Interviewer: How does an antibody grip a surface where oily side chains lie among charged ones? That is the problem at this site on prostaglandin E synthase 3.

The target sequence: LFRQHARTLWYDRPKYVFMEFCVEDSTDVHVLIEDHRIVFSCKNADGVELYNEIEFYAKVNSKDSQDKRSCRSITCFVRKWKEKVAWPRLTKEDIKPVWLSVDFDNWRDWEGDEEMELAHVEHYAELLKKVSTKKPPPAMDDLDDDSDS

The starting antibody Fv: VH: DVQLQESGPSLVKPSQTLSLTCSVTGDSVSSNGWSWIRKFPGNRLEYMGYVNNLGSTFYNPSLKSRISITRDTSKNQYYLDLNSVTTEDTATYYCANMRLDYWGQGTLVTVSA VL: DIVLTQSPATLSVTPGNSVSLSCRASQSVINRLHWYQQKSHESPRLLIKAASERVSGIPSRFSGSGSGTDFTLSINSVETEDFGMYFCQQGFTDLMTFGGGTKLEIK

In silico complex, binder last:
Amino acid sequence: LFRQHARTLWYDRPKYVFMEFCVEDSTDVHVLIEDHRIVFSCKNADGVELYNEIEFYAKVNSKDSQDKRSCRSITCFVRKWKEKVAWPRLTKEDIKPVWLSVDFDNWRDWEGDEEMELAHVEHYAELLKKVSTKKPPPAMDDLDDDSDS
Amino acid sequence: DVQLQESGPSLVKPSQTLSLTCSVTGDSVSSNGWSWIRKFPGNRLEYMGYVNNLGSTFYNPSLKSRISITRDTSKNQYYLDLNSVTTEDTATYYCANMRLDYWGQGTLVTVSA
Amino acid sequence: DIVLTQSPATLSVTPGNSVSLSCRASQSVINRLHWYQQKSHESPRLLIKAASERVSGIPSRFSGSGSGTDFTLSINSVETEDFGMYFCQQGFTDLMTFGGGTKLEIK
């Protein structure tokens, strides 16, 4: 009954909760995003089975949510049901699993920010597919460079 | 510019509660997450915990139930309470934002009989 | 806890020379490793974030490299104001941890 867990990072934005399951060179990846929970399983490079289950702080729109796999990790773009509501934690209960941490490099207060377009999120997701395991990916906010103004 | 300033007693007796205040200027306490860090004699830094912009907290397990981090949005301050102190709690205490990219000046707290 | 081991503990250098400071993590922190400078009687000052990103206002003689478990802070042509303590810090977990520090002192 003991399960090993993938180290998981999270942060939010007005329309999305972002999660990263930090498993390199994973196989047998399964991601189930439901309106109130996410279930993740995989095998790591050593063949060890990893399993994470998280009940969300609030309802999400599972049909508008997606996951993308790279050599470095599995990233989930979880669409919030109620937009522009900051999540104080990822989990429904105020219990912090030791394998779950805030993504401090991407954390910020976004209250009052302009809304992120779906095209920007999809562009970042495509970039993540190209990232090698030896180079860290750029932060999503640092990708906004398609304007000369 | 955001500025953080620690305040509180410089001397606390063993078994008492160490209470520190961080005064924030240039930002709203409710608009950010805030941390406490301490530096022991001998230059060892220890992360104590944070309170995020919505009041949710994380505490270093080594401090367990002794620590409380709270805030008062009307005074634009956040606080550290550390219960049942011993001489091992003698340190310079820093407030900082949650990402640790800006820090207060630090305040030395000595715990002695 | 993720343990960060810094070496050397003390590094004596003549101003003008270059140095490298090492930080090794007990497990991968990917690029979530940051470097701080702390001079006597001052608070820590963030120099490098995310392993290699120099913070605005930090002189270009400071640079960071590495990922995973092995990280380096390089200082080209050390200046007299650079002497002090240097700490690495991981922000991969909620329980952030710091290295034991490297003291940079004048030779």
């Amino acid at each position: 009954l003991f399960r090993q867990h993938a180290r998981t990072l999270w942060y939010d934005r007005p329309k999305y909760v972002f999660m990263e399951f930090c498993v390199e060179d994973s196989t047998d990846v399964h991601v189930l995003i439901e309106d109130h929970r996410i279930v993740f399983s995989c095998k790591n490079a050593d063949g060890v089975e990893l399993y994470n289950e998280i009940e969300f702080y609030a309802k999400v729109n599972s049909k508008d949510s997606q996951d993308k796999r790279s050599c470095r990790s599995i990233t989930c773009f979880v669409r919030k049901w109620k937009e522009k509501v900051a999540w104080p934690r990822l989990t429904k209960e105020d219990i912090k699993p030791v394998w779950l941490s805030v993504d401090f490099d991407n954390w910020r207060d976004w209250e009052g920010d302009e809304e992120m377009e779906l095209a920007h999120v999809e562009h970042y997701a495509e970039l993540l597919k190209k990232v090698s395991t030896k180079k860290p990916p750029p932060a999503m906010d640092d990708l906004d460079d398609d304007s000369d103004s | 510019d955001v500025q953080l300033q620690e305040s509180g007693p410089s001397l606390v007796k063993p078994s008492q509660t160490l209470s520190l205040t961080c005064s924030v200027t240039g930002d709203s306490v409710s608009s950010n997450g805030w941390s406490w860090i301490r530096k022991f004699p001998g230059n060892r830094l220890e992360y104590m915990g944070y309170v995020n912009n919505l009041g949710s907290t994380f505490y270093n397990p080594s401090l367990k139930s002794r620590i409380s981090i709270t805030r008062d949005t009307s005074k634009n301050q956040y606080y550290l309470d550390l219960n049942s102190v011993t001489t091992e709690d003698t340190a310079t205490y820093y407030c900082a934002n949650m990402r640790l990219d800006y820090w207060g000046q630090g305040t030395l707290v000595t715990v002695s009989a | 806890d993720i343990v960060l081991t810094q070496s050397p503990a003390t590094l004596s250098v003549t101003p003008g020379n270059s140095v490298s400071l090492s930080c090794r993590a007990s497990q991968s922190v990917i690029n979530r490793l940051h470097w701080y400078q702390q001079k006597s009687h001052e608070s820590p000052r963030l120099l490098i974030k995310a392993a290699s990103e120099r913070v605005s206002g930090i002189p270009s003689r400071f640079s960071g490299s590495g990922s995973g478990t092995d990280f380096t802070l390089s200082i080209n042509s050390v200046e007299t104001e650079d002497f002090g303590m240097y700490f690495c810090q991981q922000g991969f977990t909620d329980l952030m941890t710091f290295g034991g520090g490297t003291k940079l002192e004048i030779k």

Designer: It has to cover the oily parts without stranding the charges. All structures and binding changes here are computed, not measured. Numbering is sequential along each chain; binder residues are marked heavy or light, and the rest are the target's.

Interviewer: Is the variant with heavy N53K and R99V predicted to be the better binder?

Designer: No, predicted far worse. Heavy R99 in CDR-H3 originally hydrogen-bonds to the W107 backbone, while heavy N53 in CDR-H2 grazes W107 and D109. Valine's side chain cannot hydrogen-bond, which may matter, but the variant has no reliable pose to inspect.

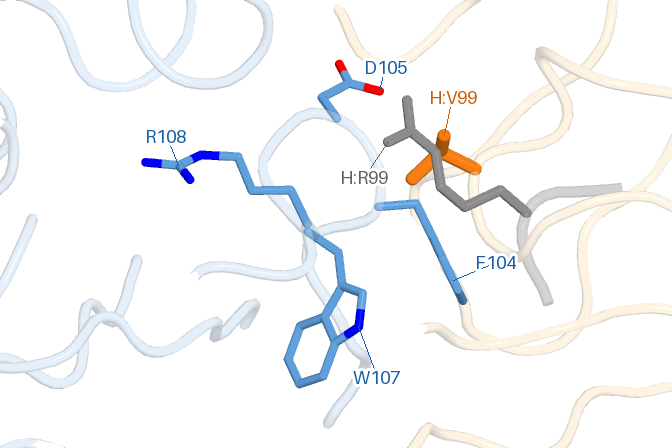
Heavy R99V near F104, D105 and W107, with the old side chain gray, the new one orange and target residues blue. Throughout, dashed lines are the polar contacts of just the one model drawn; the text counts only contacts that most of the models share.

Interviewer: If the binder carried heavy L54T and F58Y, would binding get stronger?

Designer: Yes, it is predicted to, and both CDR-H2 replacements are kept. Heavy T54 rests against A86 and P88 as leucine does, with less oily surface, while heavy Y58 eases away from K96. Light H34 gains a hydrogen bond to D105, and heavy N52 loses one to P88. These mixed changes don't clearly explain the gain.

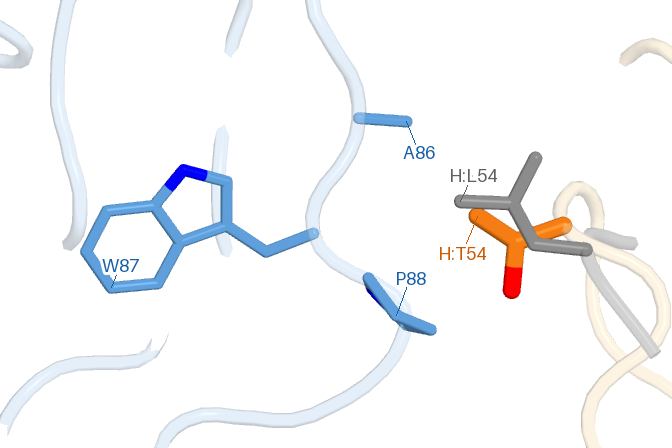
Heavy L54T beside target A86, W87 and P88.

Interviewer: Does the variant with heavy Y58E and light M96V bind more tightly than the best design so far?

Designer: No, predicted binding is weaker. Light V96 in CDR-L3 still meets F104, and heavy E58 only skims K96, forming no salt bridge. Valine may cover the ring less well, but the contacts leave the cause open.

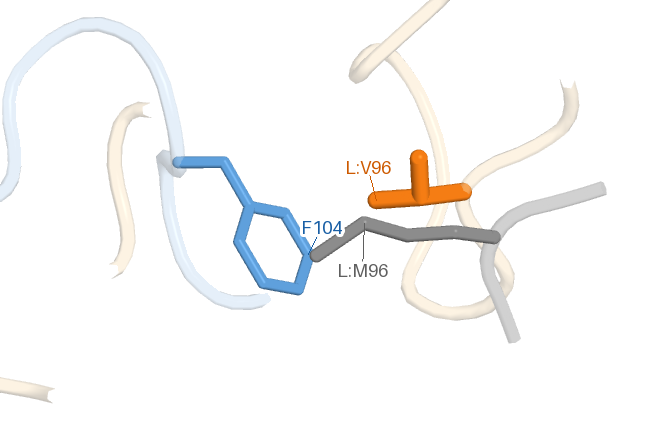
Light M96V beside target F104.

Interviewer: Is binding preserved, improved or reduced following heavy T54S and light F92R?

Designer: Greatly reduced in the prediction, with no dependable pose. Light F92 in CDR-L3 normally lies against R7, L9 and C22, where arginine would bring like charges together. Serine also removes a methyl group near A86 and P88.

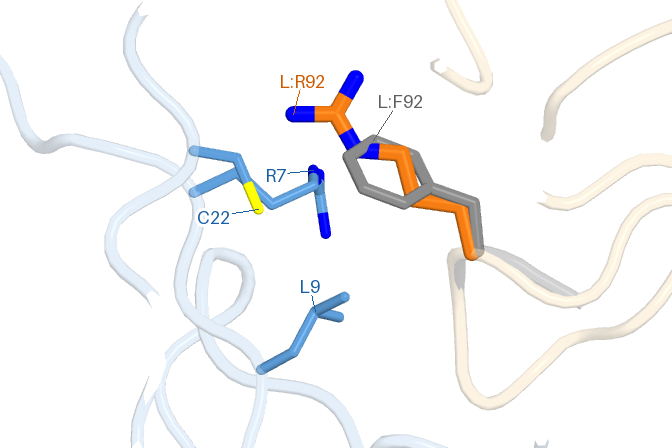
Light F92R, laid onto the earlier design's pose, near target R7, L9 and C22.

Interviewer: Do heavy D101E and light G91N undermine what the design already does well?

Designer: No, they are predicted to build on it, and both carry forward. Where glycine hardly reaches F104, light N91 in CDR-L3 presses against it and hydrogen-bonds to D105, plausibly satisfying ring and acid together. Heavy position 101 in CDR-H3 makes no lasting contact either way, though it could help indirectly. Heavy N32 also settles against D109.

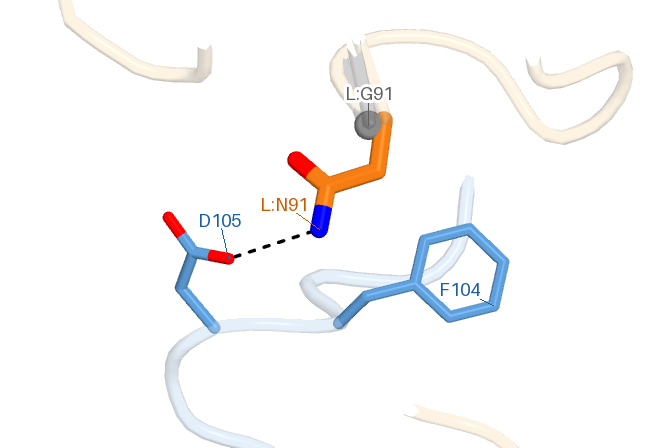
Light G91N beside target F104 and D105.

Interviewer: How does a variant with heavy E101H, light R32H and light F92L fare?

Designer: Far worse, by prediction. Light R32 in CDR-L1 forms salt bridges with E20, D103 and D105; histidine, shorter and mostly neutral, loses them, probably the main cost. Light L92 also lets go of C22, while heavy H101 stays off the target.

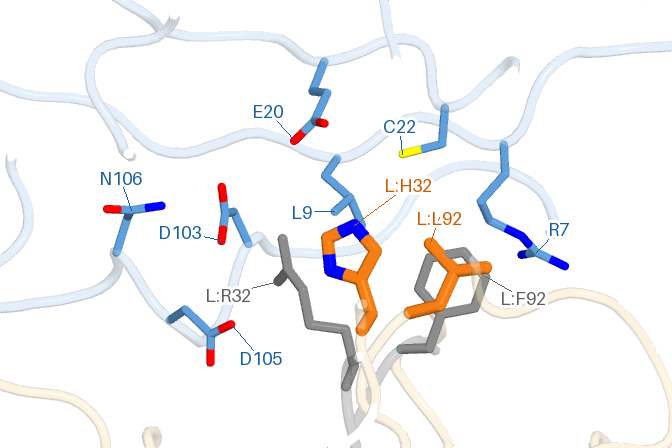
Light F92L and R32H among target R7, L9, C22, E20, D103 and D105.

Interviewer: Are heavy N32Q and light I30V predicted to make a better binder?

Designer: No, a worse one. Heavy N32 in CDR-H1 hydrogen-bonds to D109, and the longer glutamine loses that contact, suggesting that reach matters. Light V30 in CDR-L1 finds R72, apparently without compensating.

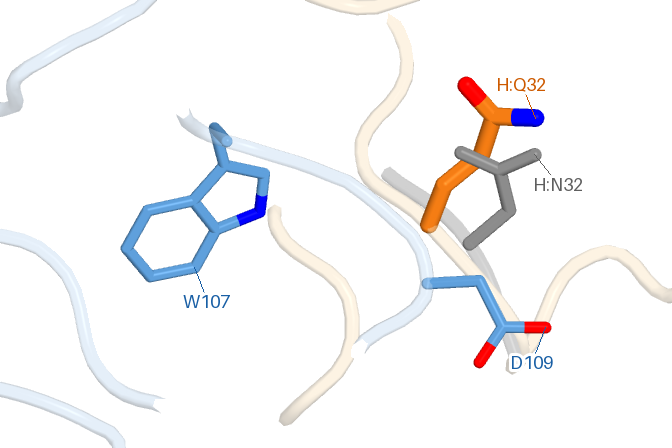
Heavy N32Q near target W107 and D109.

Interviewer: Would heavy S31A, heavy Y58S and light F92M strengthen binding?

Designer: No, it is expected to weaken. Light M92 keeps R7 and C22 but misses L9. Heavy A31 in CDR-H1 and heavy S58 remain marginal contacts, yet heavy N32 loses its hold on D109. Either loss could contribute.

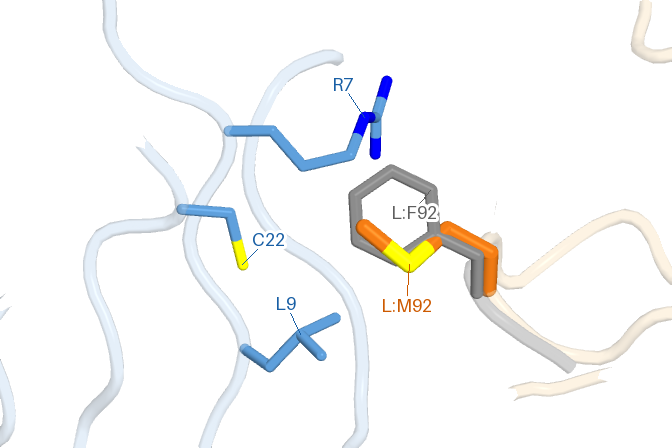
Light F92M beside target R7, L9 and C22.

Interviewer: With heavy G33E and light T93D, is binding tighter?

Designer: No, it is predicted to be far weaker, and no trustworthy pose emerges. Heavy G33 in CDR-H1 lies by W107, and light T93 in CDR-L3 by R7, S101 and F104. Added acids may be repelled by this already acidic site, or glutamate may not fit.

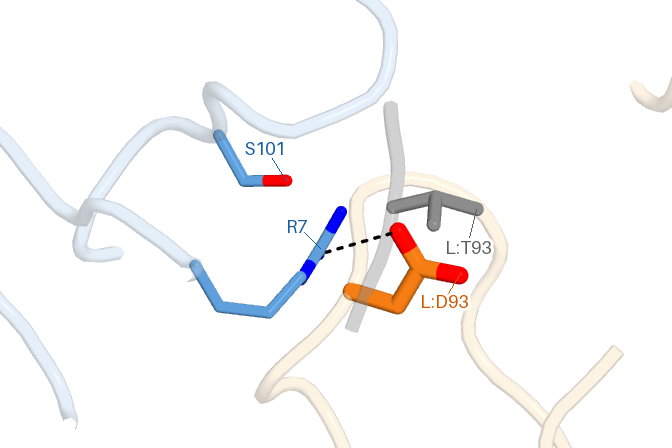
Light T93D near target R7 and S101.

Interviewer: Do heavy N52R and S56A preserve, improve or reduce binding?

Designer: Predicted binding is preserved, and the pair is not adopted. Both CDR-H2 positions previously just brush P88. Now heavy R52 lies against W10 and W107 and hydrogen-bonds to the W87 and P88 backbone, while heavy A56 leans on P88. Extra contacts need not mean a better design.

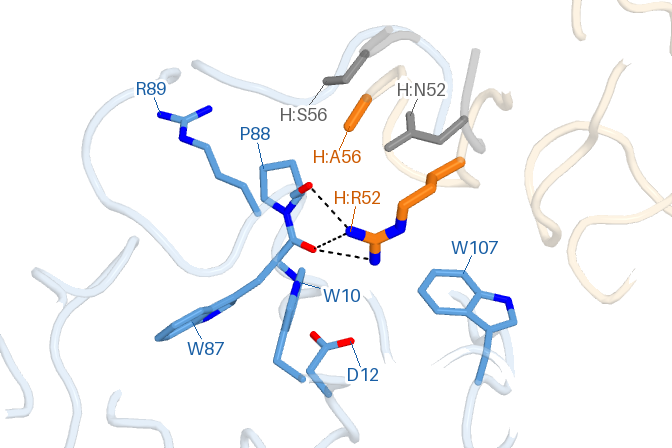
Heavy N52R and S56A near target W10, W87, P88 and W107.

Interviewer: Do light I30P and D94E undermine the best design so far?

Designer: No, the variant keeps pace in the prediction, but is not retained. Light E94 in CDR-L3 adds packing against V102 and F104, giving up aspartate's salt bridge to K96 and hydrogen bond to V102. Light P30 loses a faint touch on C22. The trades may cancel.

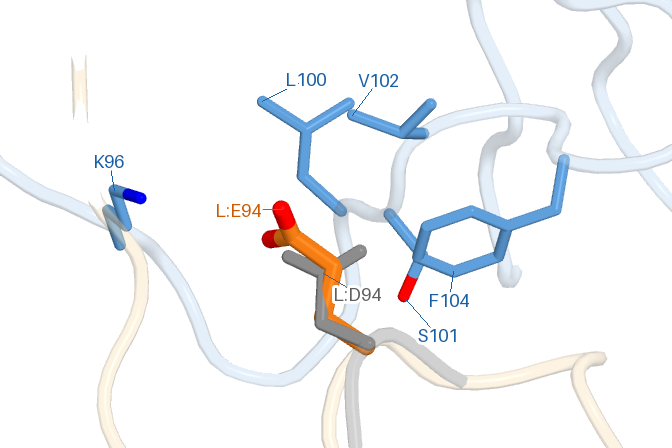
Light D94E near target K96, S101, V102 and F104.

Interviewer: How does the variant with light K49R and A50Y fare?

Designer: It is predicted to fare far worse, with no convincing pose. Light A50 in CDR-L2 sits just beside D105, so tyrosine might crowd that acid's partners. Light K49, in the framework, has no stable target contact, but its replacement cannot be cleared.

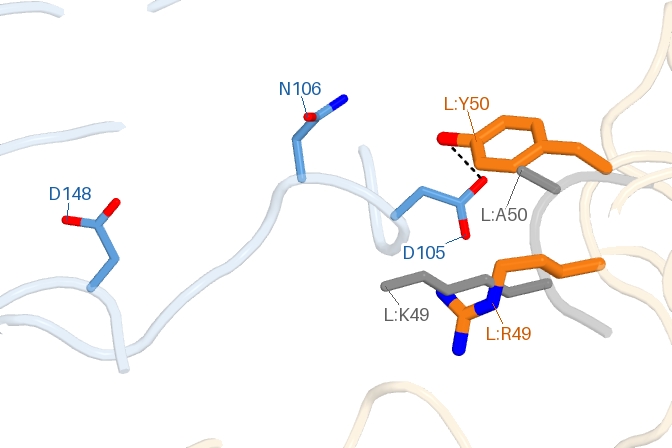
Light A50Y and K49R near target D105, N106 and D148.

Interviewer: Is a variant with heavy T54A, heavy M98L and light N91G predicted to be better?

Designer: No, far worse. Glycine gives up light N91's hydrogen bond to D105 and its close fit against F104, the likeliest cause. Heavy A54 still meets A86 and P88, and heavy L98 in CDR-H3 still meets F104 and W107, though their altered shapes could matter.

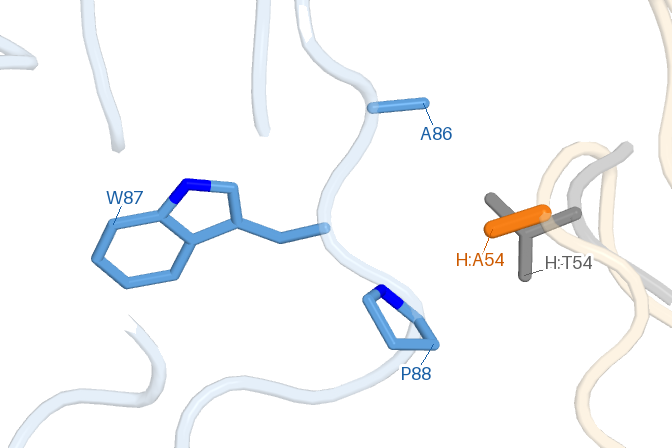
Heavy T54A beside target A86, W87 and P88.

Interviewer: If the binder carried heavy N52R, light I30M and light M96Q, would binding get stronger?

Designer: Yes, in the prediction, and all three are kept. Heavy R52 trades asparagine's glancing contact for hydrogen bonds to the W87 and P88 backbone, this time adding a salt bridge to D12. Light M30 spans C22 and R72, where isoleucine only grazes C22, and light Q96 stays against F104. Since heavy N52R gives no gain alongside heavy S56A, it cannot simply take the credit.

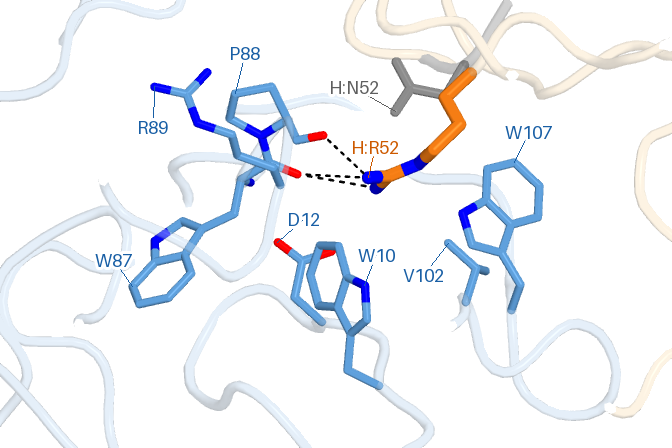
Heavy N52R near target W10, D12, W87 and P88.

Interviewer: Does the variant with heavy G33A and light F92G bind more tightly?

Designer: No, modelled binding is weaker. Removing the light F92 ring gives up its packing against R7, L9 and C22. That seems more important than heavy A33, which still only brushes W107.

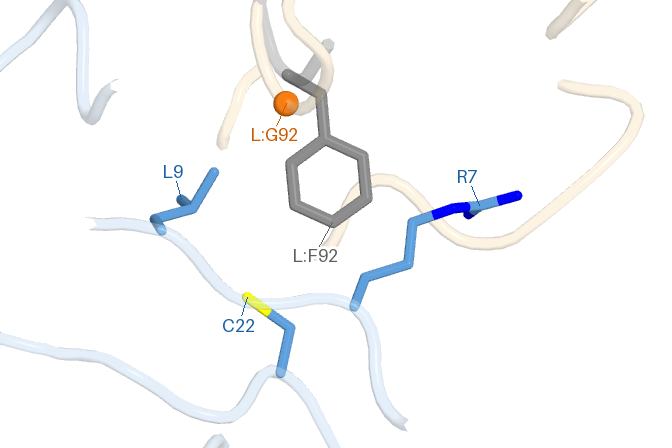
Light F92G beside target R7, L9 and C22.

Interviewer: Is binding preserved, improved or reduced following heavy T54Y, light F92W and light T93G?

Designer: Sharply reduced, as computed. Heavy Y54 exchanges P88 for W110, light W92 loses L9, and light M30 leaves R72. The larger rings may fit poorly, and light G93, though making the same faint contacts, may loosen its loop.

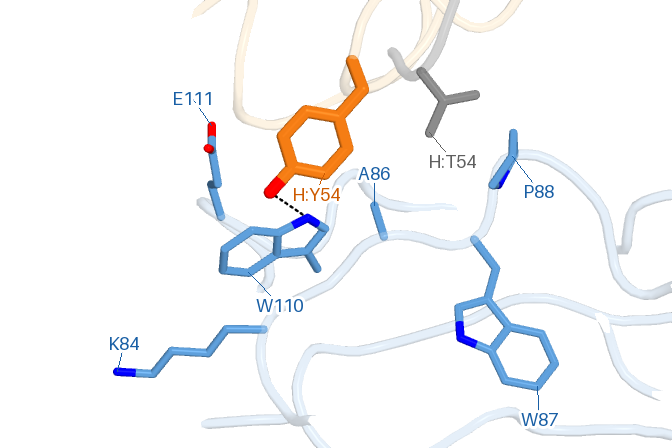
Heavy T54Y near target A86, P88 and W110.

Interviewer: Do heavy D27K, heavy G55K and light H34Y undermine the design?

Designer: No, they are predicted to keep pace, and are not adopted. Light Y34 in CDR-L1 maintains histidine's hydrogen bond to D105. Heavy K27 in CDR-H1 remains out of contact, and heavy K55 in CDR-H2 scarcely reaches E115, so the new charges probably contribute little.

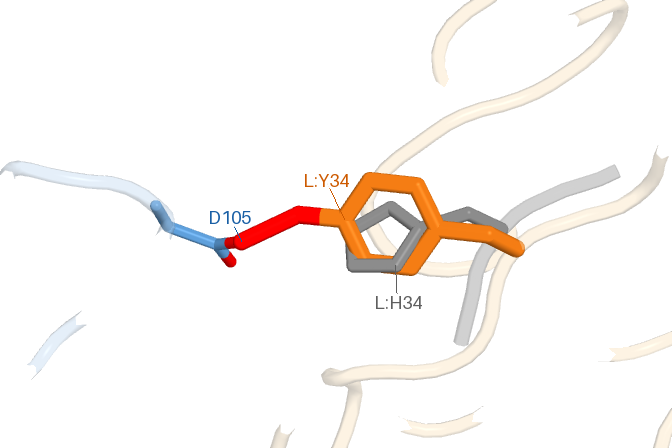
Light H34Y beside target D105.

Interviewer: Which design is best overall?

Designer: The one carrying heavy N52R, L54T, F58Y and D101E with light I30M, G91N and M96Q. It is predicted to bind far better than the start, with a confidently modelled interface.

Its sequence: VH: DVQLQESGPSLVKPSQTLSLTCSVTGDSVSSNGWSWIRKFPGNRLEYMGYVRNTGSTYYNPSLKSRISITRDTSKNQYYLDLNSVTTEDTATYYCANMRLEYWGQGTLVTVSA VL: DIVLTQSPATLSVTPGNSVSLSCRASQSVMNRLHWYQQKSHESPRLLIKAASERVSGIPSRFSGSGSGTDFTLSINSVETEDFGMYFCQQNFTDLQTFGGGTKLEIK

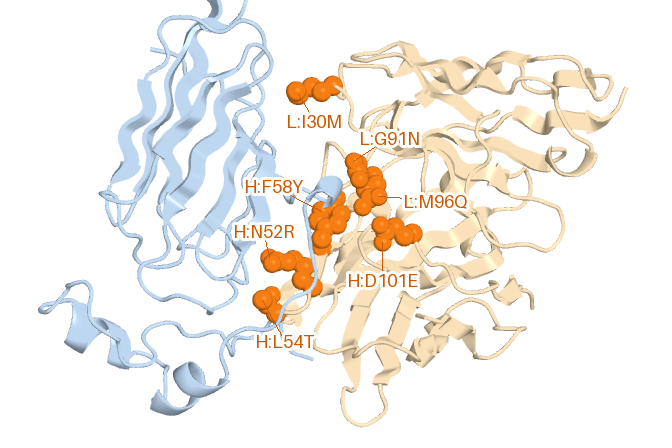
The whole final complex, target pale blue and binder pale orange, with side chains that differ from the start as orange spheres.

Interviewer: What does this target want from a binder?

Designer: The predictions favor covering F104 and W107 while giving the nearby acids partners. Heavy Y50 and M98 supply aromatic and flexible nonpolar cover, light R32 bridges E20, D103 and D105, and light N91 serves both F104 and D105. Light position 34 appears to accept either histidine or tyrosine as a hydrogen-bonding partner.

Around that center, they favor phenylalanine at light 92, a long nonpolar side chain at light 30, a short amide at heavy 32, a compact residue at heavy 54, and arginines at heavy 52 and 99 that reach the target's backbone. They disfavor losing light R32 or F92, placing large rings at light 50 or heavy 54, and adding acids at heavy 33 or light 93. Because the replacements come in groups, each preference remains an inference.